# Reading a nanobody interface on a bacterial ribonuclease P protein

The starting design is a 123-residue nanobody set against the protein component of bacterial ribonuclease P, the enzyme that trims precursor tRNAs. Nothing here was made or assayed, so every structure and binding effect is a prediction.

Target: MAAQARGRRLSTPHFGLTLAPRPVGSPRLGLVVSRRLGKAVRRNRVKRLLREYFRRHRALLPPADIIIVARKGAAALSYGEVQAELNRLLLPRARSGEGEKT

Starting nanobody: QVQLVESGGGLVQAGGSLRLSCAASGSISSNNVMGWYRQAPGKERELVAAINRGGSTYYADSVKGRFTISRDNAKNTVYLQMNSLKPEDTAVYYCNFEMWLFYGGDIRYKQYWGKGTPVTVSS

Here is the predicted structure of the unmutated complex.
């Protein structure tokens, strides 16, 4: 946690994200879903949605340890809402035209 | 700096096939993602397919089963095989190259685009 806190920190209304570099290697997902977010069924649903997002977008994700902390309200989100929030931070190509053309 | 050279676009009848190619050169990191976006008139640019250096792929739902992305890591070249083309696939297709650079605790993102290659699928 301390080493990951020194990586790039990003947030959305319902998730906190920490990216710790892996200069060589595949992206890896870590999840933190507190018991304070609700009953086990709701927490497991949040975990399932985040794992599905990761599985579907693995090819697009930065080569980092990606730690996602679910925040208040996350359990009420649909998959589409999870995807929209995470894409804004993890898939900058979807939000930005920045970068050099050849 | 990274330069991208695209080829393979054109006019094709519905049901036909095209193969797009894009070669990247320059200062290329070991961790990169190559792919294709497309933009039809009056529509937003959308991600079509992407492939990382390890071979993991992503496809938009609209092209799954019809398009295949592949890459040659030694040549830093990405290919998009487009089969069973539909008029709805008509767009300018842009090669995309992106890489992540890590410096201590910093993460930098670099993204490069091809000039675009028009694809027209006639009915």
């Amino acid at each position: 946690m301390a080493a990951q806190a020194r990586g790039r920190r990003l947030s959305t209304p319902h998730f906190g994200l920490t990216l710790a570099p892996r200069p060589v290697g595949s992206p890896r997902l870590g999840l933190v879903v507190s018991r304070r977010l609700g009953k086990a069924v709701r927490r497991n649903r949040v975990k399932r949605l985040l794992r599905e997002y990761f599985r579907r977008h693995r090819a697009l994700l930065p080569p980092a340890d990606i730690i996602i902390v679910a925040r208040k309200g996350a359990a009420a989100l649909s998959y589409g809402e999870v995807q929209a929030e995470l894409n804004r931070l993890l898939l900058p190509r979807a939000r930005s035209g920045e970068g050099e053309k050849t | 700096q990274v330069q991208l050279v695209e080829s393979g676009g054109g006019l094709v009848q519905a049901g036909g096939s095209l193969r797009l190619s894009c070669a990247a050169s320059g200062s290329i990191s070991s961790n990169n993602v190559m792919g294709w976006y497309r933009q039809a008139p009056g529509k937003e640019r959308e991600l079509v397919a992407a492939i990382n250096r390890g071979g993991s792929t992503y496809y938009a739902d609209s092209v799954k089963g019809r398009f295949t992305i592949s890459r040659d890591n030694a040549k830093n070249t990405v290919y998009l095989q487009m089969n069973s083309l539909k008029p709805e696939d008509t767009a300018v297709y842009y090669c995309n190259f992106e890489m992540w650079l890590f410096y201590g605790g910093d993460i930098r993102y670099k993204q490069y685009w091809g000039k675009g290659t028009p694809v027209t699928v006639s009915s």

Numbering is sequential along each chain, not by an antibody scheme. The nanobody's CDR3 lays Trp100 on target Pro62 and Pro63 and Phe102 on Pro21 and Pro63, while its Glu98 forms a salt bridge with target Arg93. CDR2 meets the target helix at His57, Ala59 and Leu60, and Asn31 in CDR1 hydrogen-bonds to the backbone of target Pro23.

All substitutions are in the nanobody. Each variant is built on and compared with the baseline, the best design so far.

## 1. A50V + F102G + G105T

Phe102 rests on target Pro21 and Pro63, Ala50 grazes the helix, and Gly105 brushes target Arg6 to Arg8. The variant is a far poorer predicted binder. It finds no reliable pose, so the cause cannot be traced to one substitution.

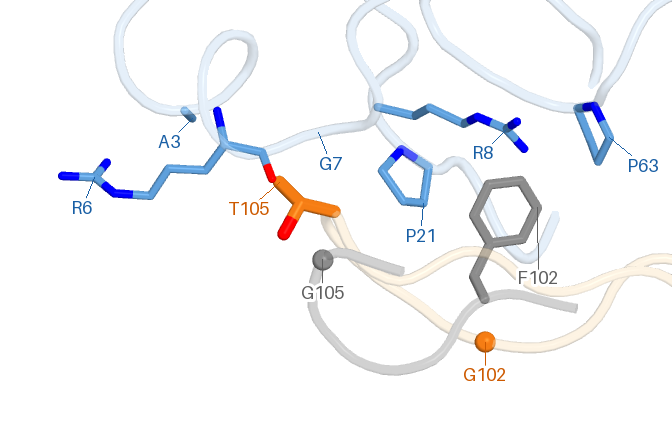
G105T and F102G overlaid on the earlier pose near target Arg8, Pro21 and Pro63, with old side chains gray, new ones orange and target residues blue. The close-ups each come from a single predicted structure, whose polar contacts are dashed; the text follows the consensus of the predictions, so the two can differ.

## 2. V33M + Y58E + Q111D

Val33 skims target Ala59, Tyr58 covers His57 and Leu60, and Gln111 contacts Arg93 and the backbone of target Glu100. These substitutions are predicted to destabilize the complex severely. The model cannot place the nanobody with confidence. Trading a ring for a charge beside leucine could be costly, but is not tested alone.

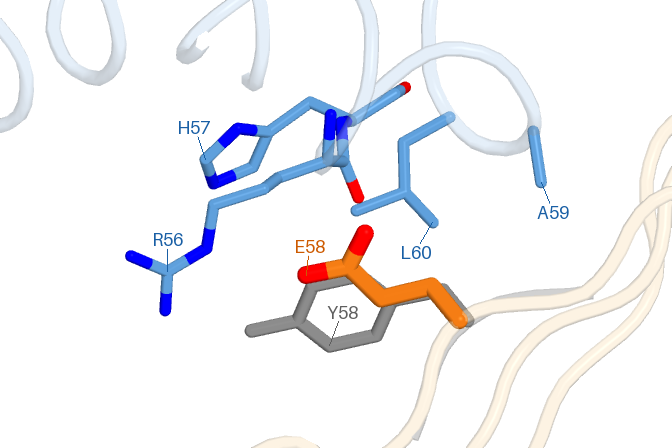
Y58E overlaid on the earlier pose near target His57, Ala59 and Leu60.

## 3. G104E

Gly104 in CDR3 only brushes target Pro21. Predicted affinity is essentially unchanged. The pose shifts and Ile107 leaves target Leu19, while the glutamate finds no lasting partner.

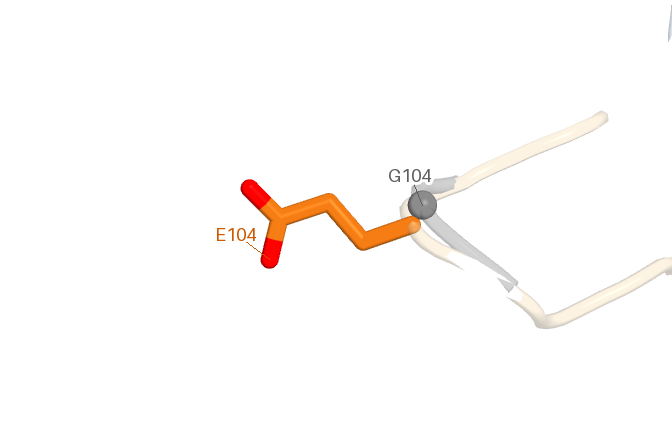
G104E, with the old binder overlaid on the new pose and no target residue close enough to draw.

## 4. G54Y

Gly54 in CDR2 has no consistent target contact. The variant is predicted to bind more tightly and becomes the baseline. In a shifted pose, Tyr54 lies against target Gly25 and hydrogen-bonds to its backbone. Glycine leaves its backbone exposed, which probably suits a flat ring with a polar tip.

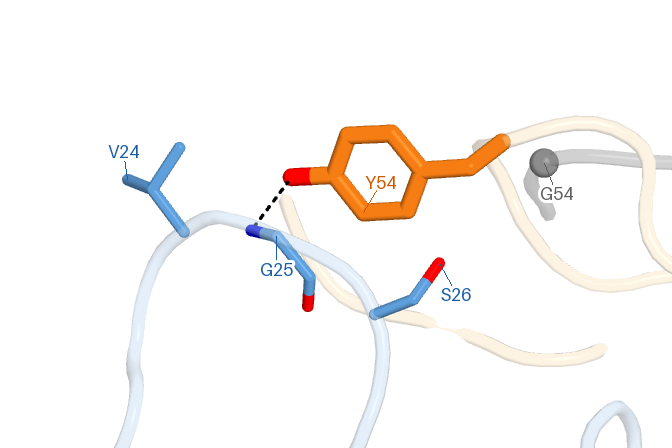
G54Y beside target Val24, Gly25 and Ser26.

## 5. S30D + S56D + R108P

Ser56 in CDR2 sits against target Ala59, Ser30 grazes Pro23, and Arg108 has no regular partner. Together the substitutions are expected to enhance affinity, and all three are carried forward.

Asp56 forms a salt bridge with target Arg58 and a hydrogen bond with Ser26, whereas Asp30 and Pro108 stay clear. The pose moves, bringing Phe102 onto target Arg22 and Tyr112 onto target Thr102. Asp56 is a plausible contributor, though all three make the nanobody less positive toward an arginine-rich target.

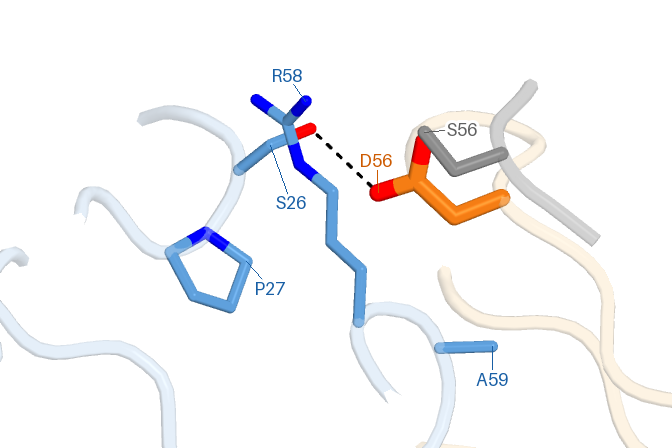
S56D among target Ser26, Pro27, Arg58 and Ala59.

## 6. Q111T

Gln111 now touches target Gly99 and pairs backbones with target Glu100. Predicted binding holds level. Threonine only grazes them, while Asp106 gains a salt bridge with target Arg8. The pairing may be dispensable, or its loss offset.

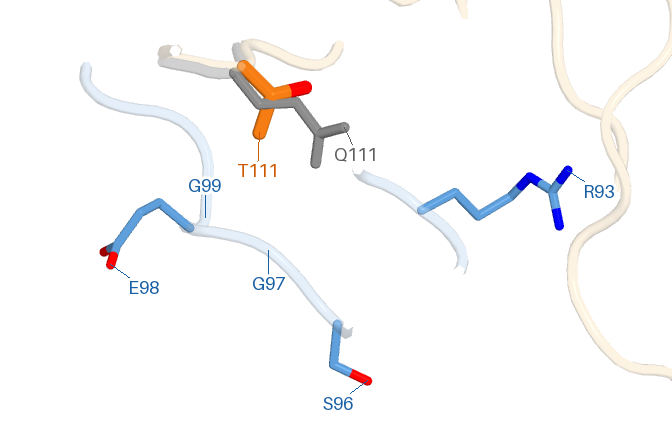
Q111T near target Arg93 and Gly99.

## 7. Y54L + D56V + F102I

Tyr54 lines target Val24 to Ser26, Asp56 holds Ser26 and Arg58, and Phe102 spans Pro21 to Pro23 and Pro63. The variant is predicted to bind much more weakly.

Both CDR2 hydrogen bonds and the Arg58 salt bridge vanish, as does Asn31's bond to target Pro23, although Ile102 keeps most of its packing. Losing polar anchors likely matters, but the substitutions cannot be separated.

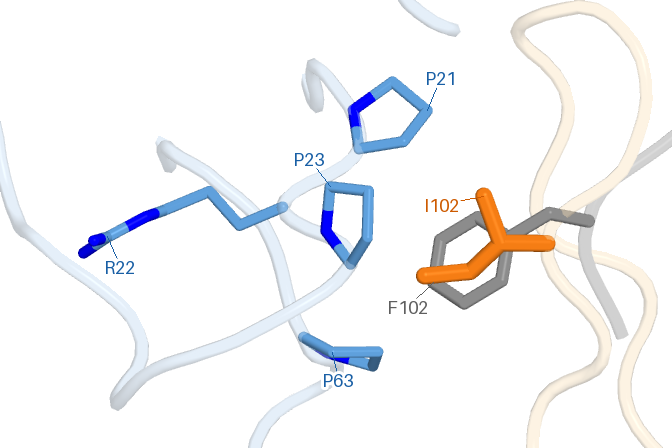
F102I against target Pro21, Arg22, Pro23 and Pro63.

## 8. W100V

Trp100 covers target Leu61, Pro62 and Pro63. The substitution is expected to reduce affinity sharply. Valine reaches only Pro63, and Phe102 loses most of its contacts too. The broad indole seems both to cover the prolines and to support its neighbor.

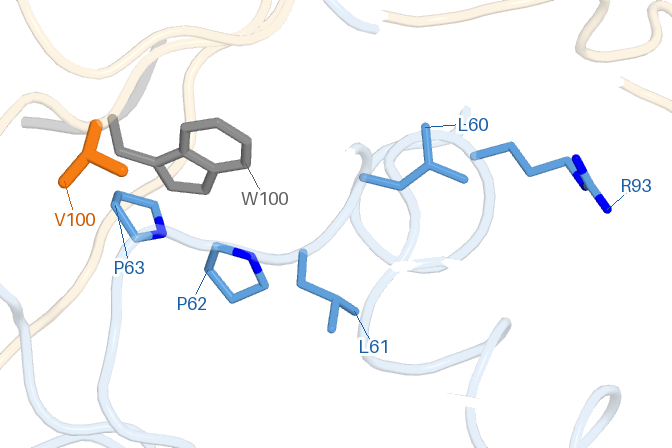
W100V beside target Leu61, Pro62 and Pro63.

## 9. N96L

Asn96, at the base of CDR3, makes no lasting target contact. The variant is an equivalent predicted binder. Leucine also stays out of the interface.

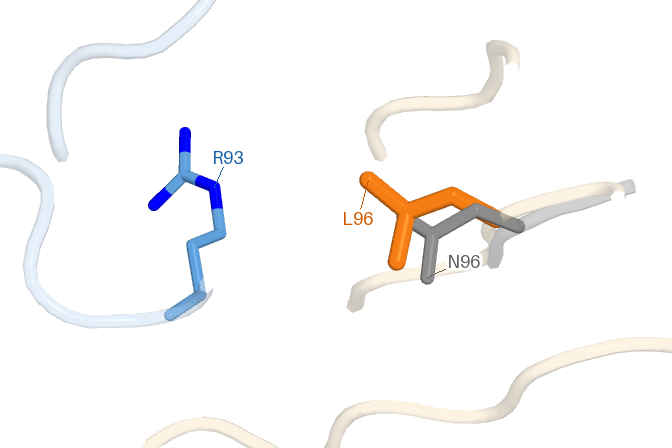
N96L near target Arg93.

## 10. V33I + E98D + Y112L

Val33 skims target Ala59 and Tyr112 rests on target Thr102, while Glu98 no longer has a steady partner in this baseline. The variant is a poorer predicted binder.

Ile33 gains target Leu60 and Asp98 meets Pro92, but Leu112 disengages and Trp100 loses Leu61. A charge against proline may be unfavorable, though no single cause is established.

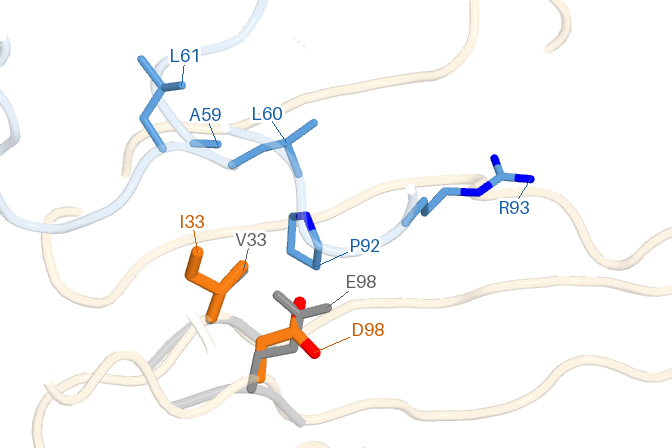
V33I and E98D near target Ala59, Leu60, Pro92 and Arg93.

## 11. W100Q

Here glutamine replaces the tryptophan lying across target Leu61 to Pro63. This is predicted to destabilize the complex greatly. Gln100 keeps only Pro63, the pose shifts, and Phe102 and Tyr109 both lose packing. A flexible amide apparently cannot replace the ring's surface.

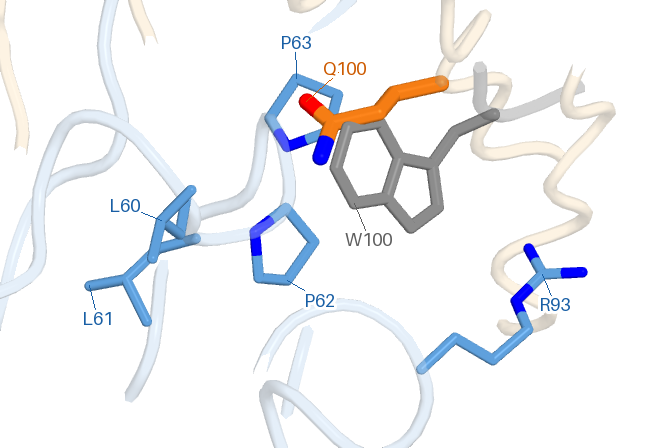
W100Q beside target Leu61, Pro62 and Pro63.

## 12. W100N

Asparagine puts a shorter amide over the same target leucine and prolines. The variant is predicted to bind far more weakly. Asn100 hardly reaches them, Phe102 slides toward target Arg8 and Leu19, and Asn31 loses its hydrogen bond. Since nonpolar valine also fares badly, size and shape probably matter beyond hydrophobicity.

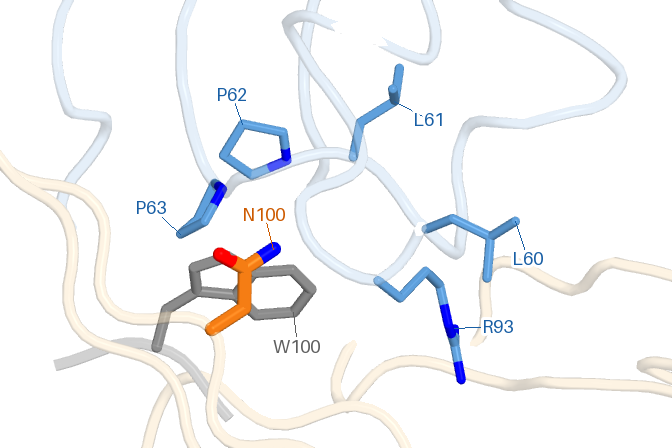
W100N beside target Leu61, Pro62 and Pro63.

## 13. N31F + G105R + Y112H

Asn31 contacts target Pro23 and Pro63, Gly105 brushes Arg6 and Pro21, and Tyr112 touches target Thr102. Expected affinity stays about the same.

Phe31 and His112 disengage, and Arg105 makes a backbone hydrogen bond to target Arg8 but sits near positively charged Arg9. The shifted pose adds packing on target Ala59, Leu60 and Pro63 while costing Asp56 its hydrogen bond, so gains and losses may cancel.

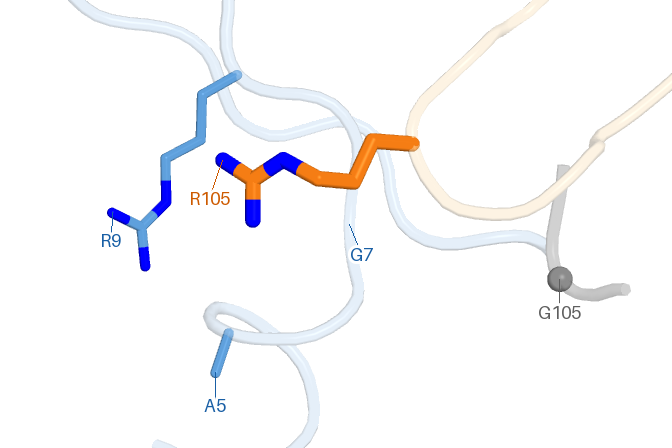
G105R near target Ala5, Gly7 and Arg9, with the old binder overlaid on the new pose.

## 14. F102S + D106Y + I107L

Phe102 spans target Pro21 to Pro23 and Pro63, Ile107 touches Pro21 and Pro63, and Asp106 skims Arg8. The complex is predicted to be about as stable as before.

Ser102 and Leu107 give up that packing, while Tyr106 settles on target Arg8. The contacts do not readily explain such tolerance, but it cautions against blaming position 102 for variants 1 and 7.

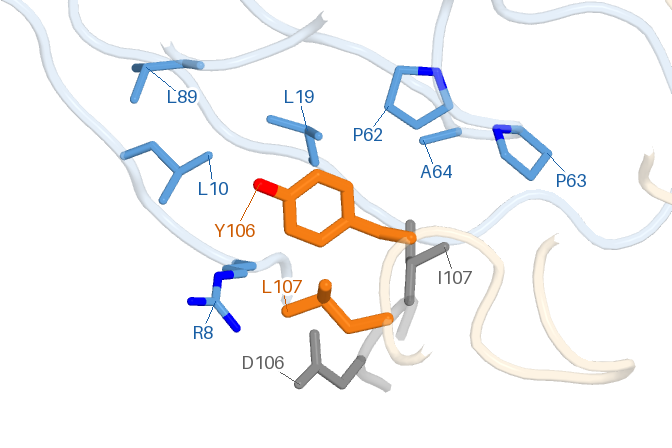
I107L and D106Y near target Arg8, Leu19 and Pro63.

## 15. N96Q

Glutamine lengthens Asn96, which has no regular target partner. Predicted binding is comparable to the baseline's. Gln96 only grazes target Arg93, probably too lightly to matter.

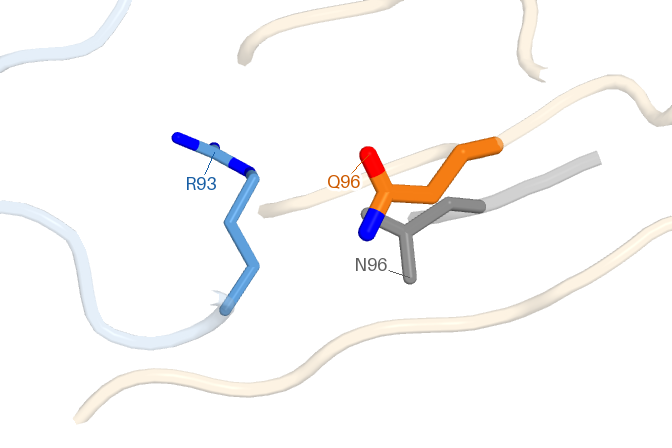
N96Q near target Arg93.

## 16. V33W

Val33 in CDR1 lies just within reach of target Ala59. The substitution is expected to reduce affinity drastically. No dependable pose emerges, suggesting too little room for an indole beside the helix. The methionine and isoleucine variants also lost ground, though with other substitutions present.

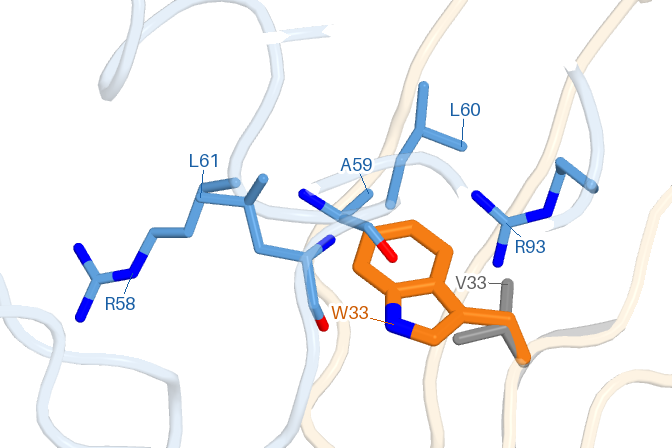
V33W overlaid on the earlier pose near target Arg58, Ala59 and Leu60.

## 17. F102M

Phe102 lies on target Pro21, Arg22, Pro23 and Pro63. The variant is predicted to bind about equally well. Methionine preserves all of these contacts, so an aromatic ring appears unnecessary here.

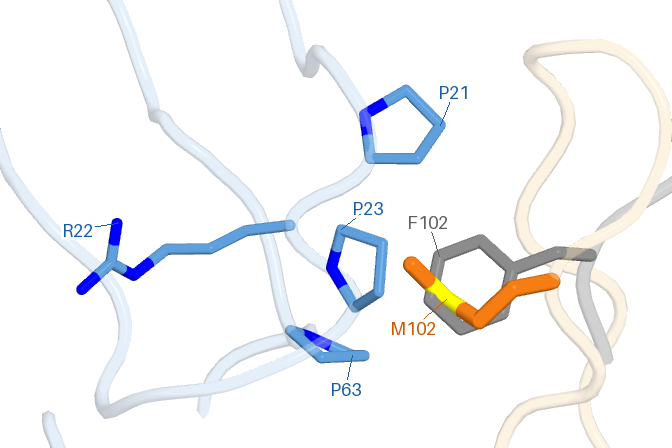
F102M against target Pro21, Arg22, Pro23 and Pro63.

## 18. E98V

Glu98 in CDR3 began paired with target Arg93 but has no stable contact in the baseline. The variant is a far better predicted binder and is kept.

Val98 packs against target Pro92. Elsewhere, Tyr37 gains target Ala94, Asn52 gains Ala59, and Asp106 forms a salt bridge with Arg8. Aspartate also reached Pro92 in variant 10, so the likely benefit is replacing an unpaired charge with a nonpolar surface.

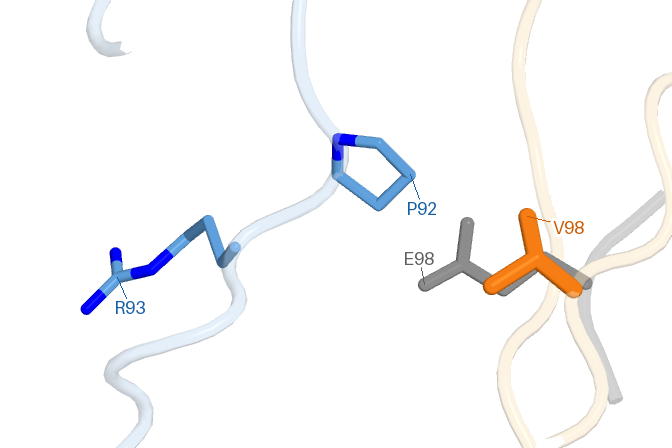
E98V beside target Pro92 and Arg93.

## What this target wants

The best design is variant 18, carrying S30D + G54Y + S56D + E98V + R108P. It is predicted to bind far more tightly than the start, with a confidently modelled interface.

Final nanobody: QVQLVESGGGLVQAGGSLRLSCAASGSISDNNVMGWYRQAPGKERELVAAINRYGDTYYADSVKGRFTISRDNAKNTVYLQMNSLKPEDTAVYYCNFVMWLFYGGDIPYKQYWGKGTPVTVSS

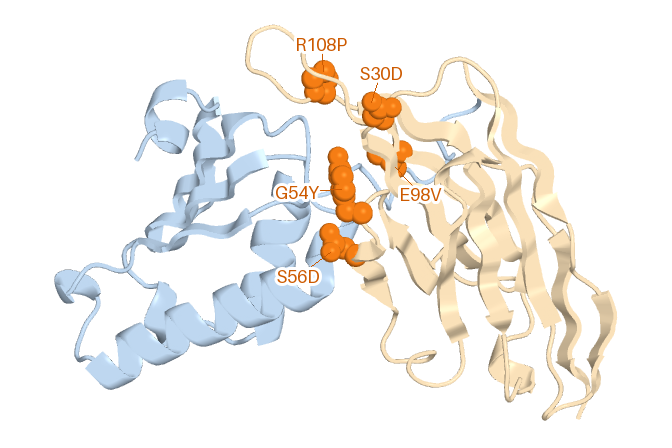
The final complex, with the target pale blue, the nanobody pale orange and side chains that differ from the start as orange spheres.

The predictions favor a nonpolar CDR3 core, with tryptophan at 100 across target Leu61 to Pro63 and valine at 98 against Pro92. In CDR2 they favor tyrosine at 54 on the backbone of target Gly25 and, less certainly, aspartate at 56 between Ser26 and Arg58. Tyr58 covers target His57 and Leu60, although its contribution is never isolated.

Nanobody position 102 takes methionine as readily as phenylalanine, and positions 96, 104 and 111 tolerate the single substitutions tried. The predictions argue against shrinking Trp100, putting a bulky residue at 33, or leaving an unpaired acid at 98. Even on this basic target, a negative charge seems most useful where it has a partner.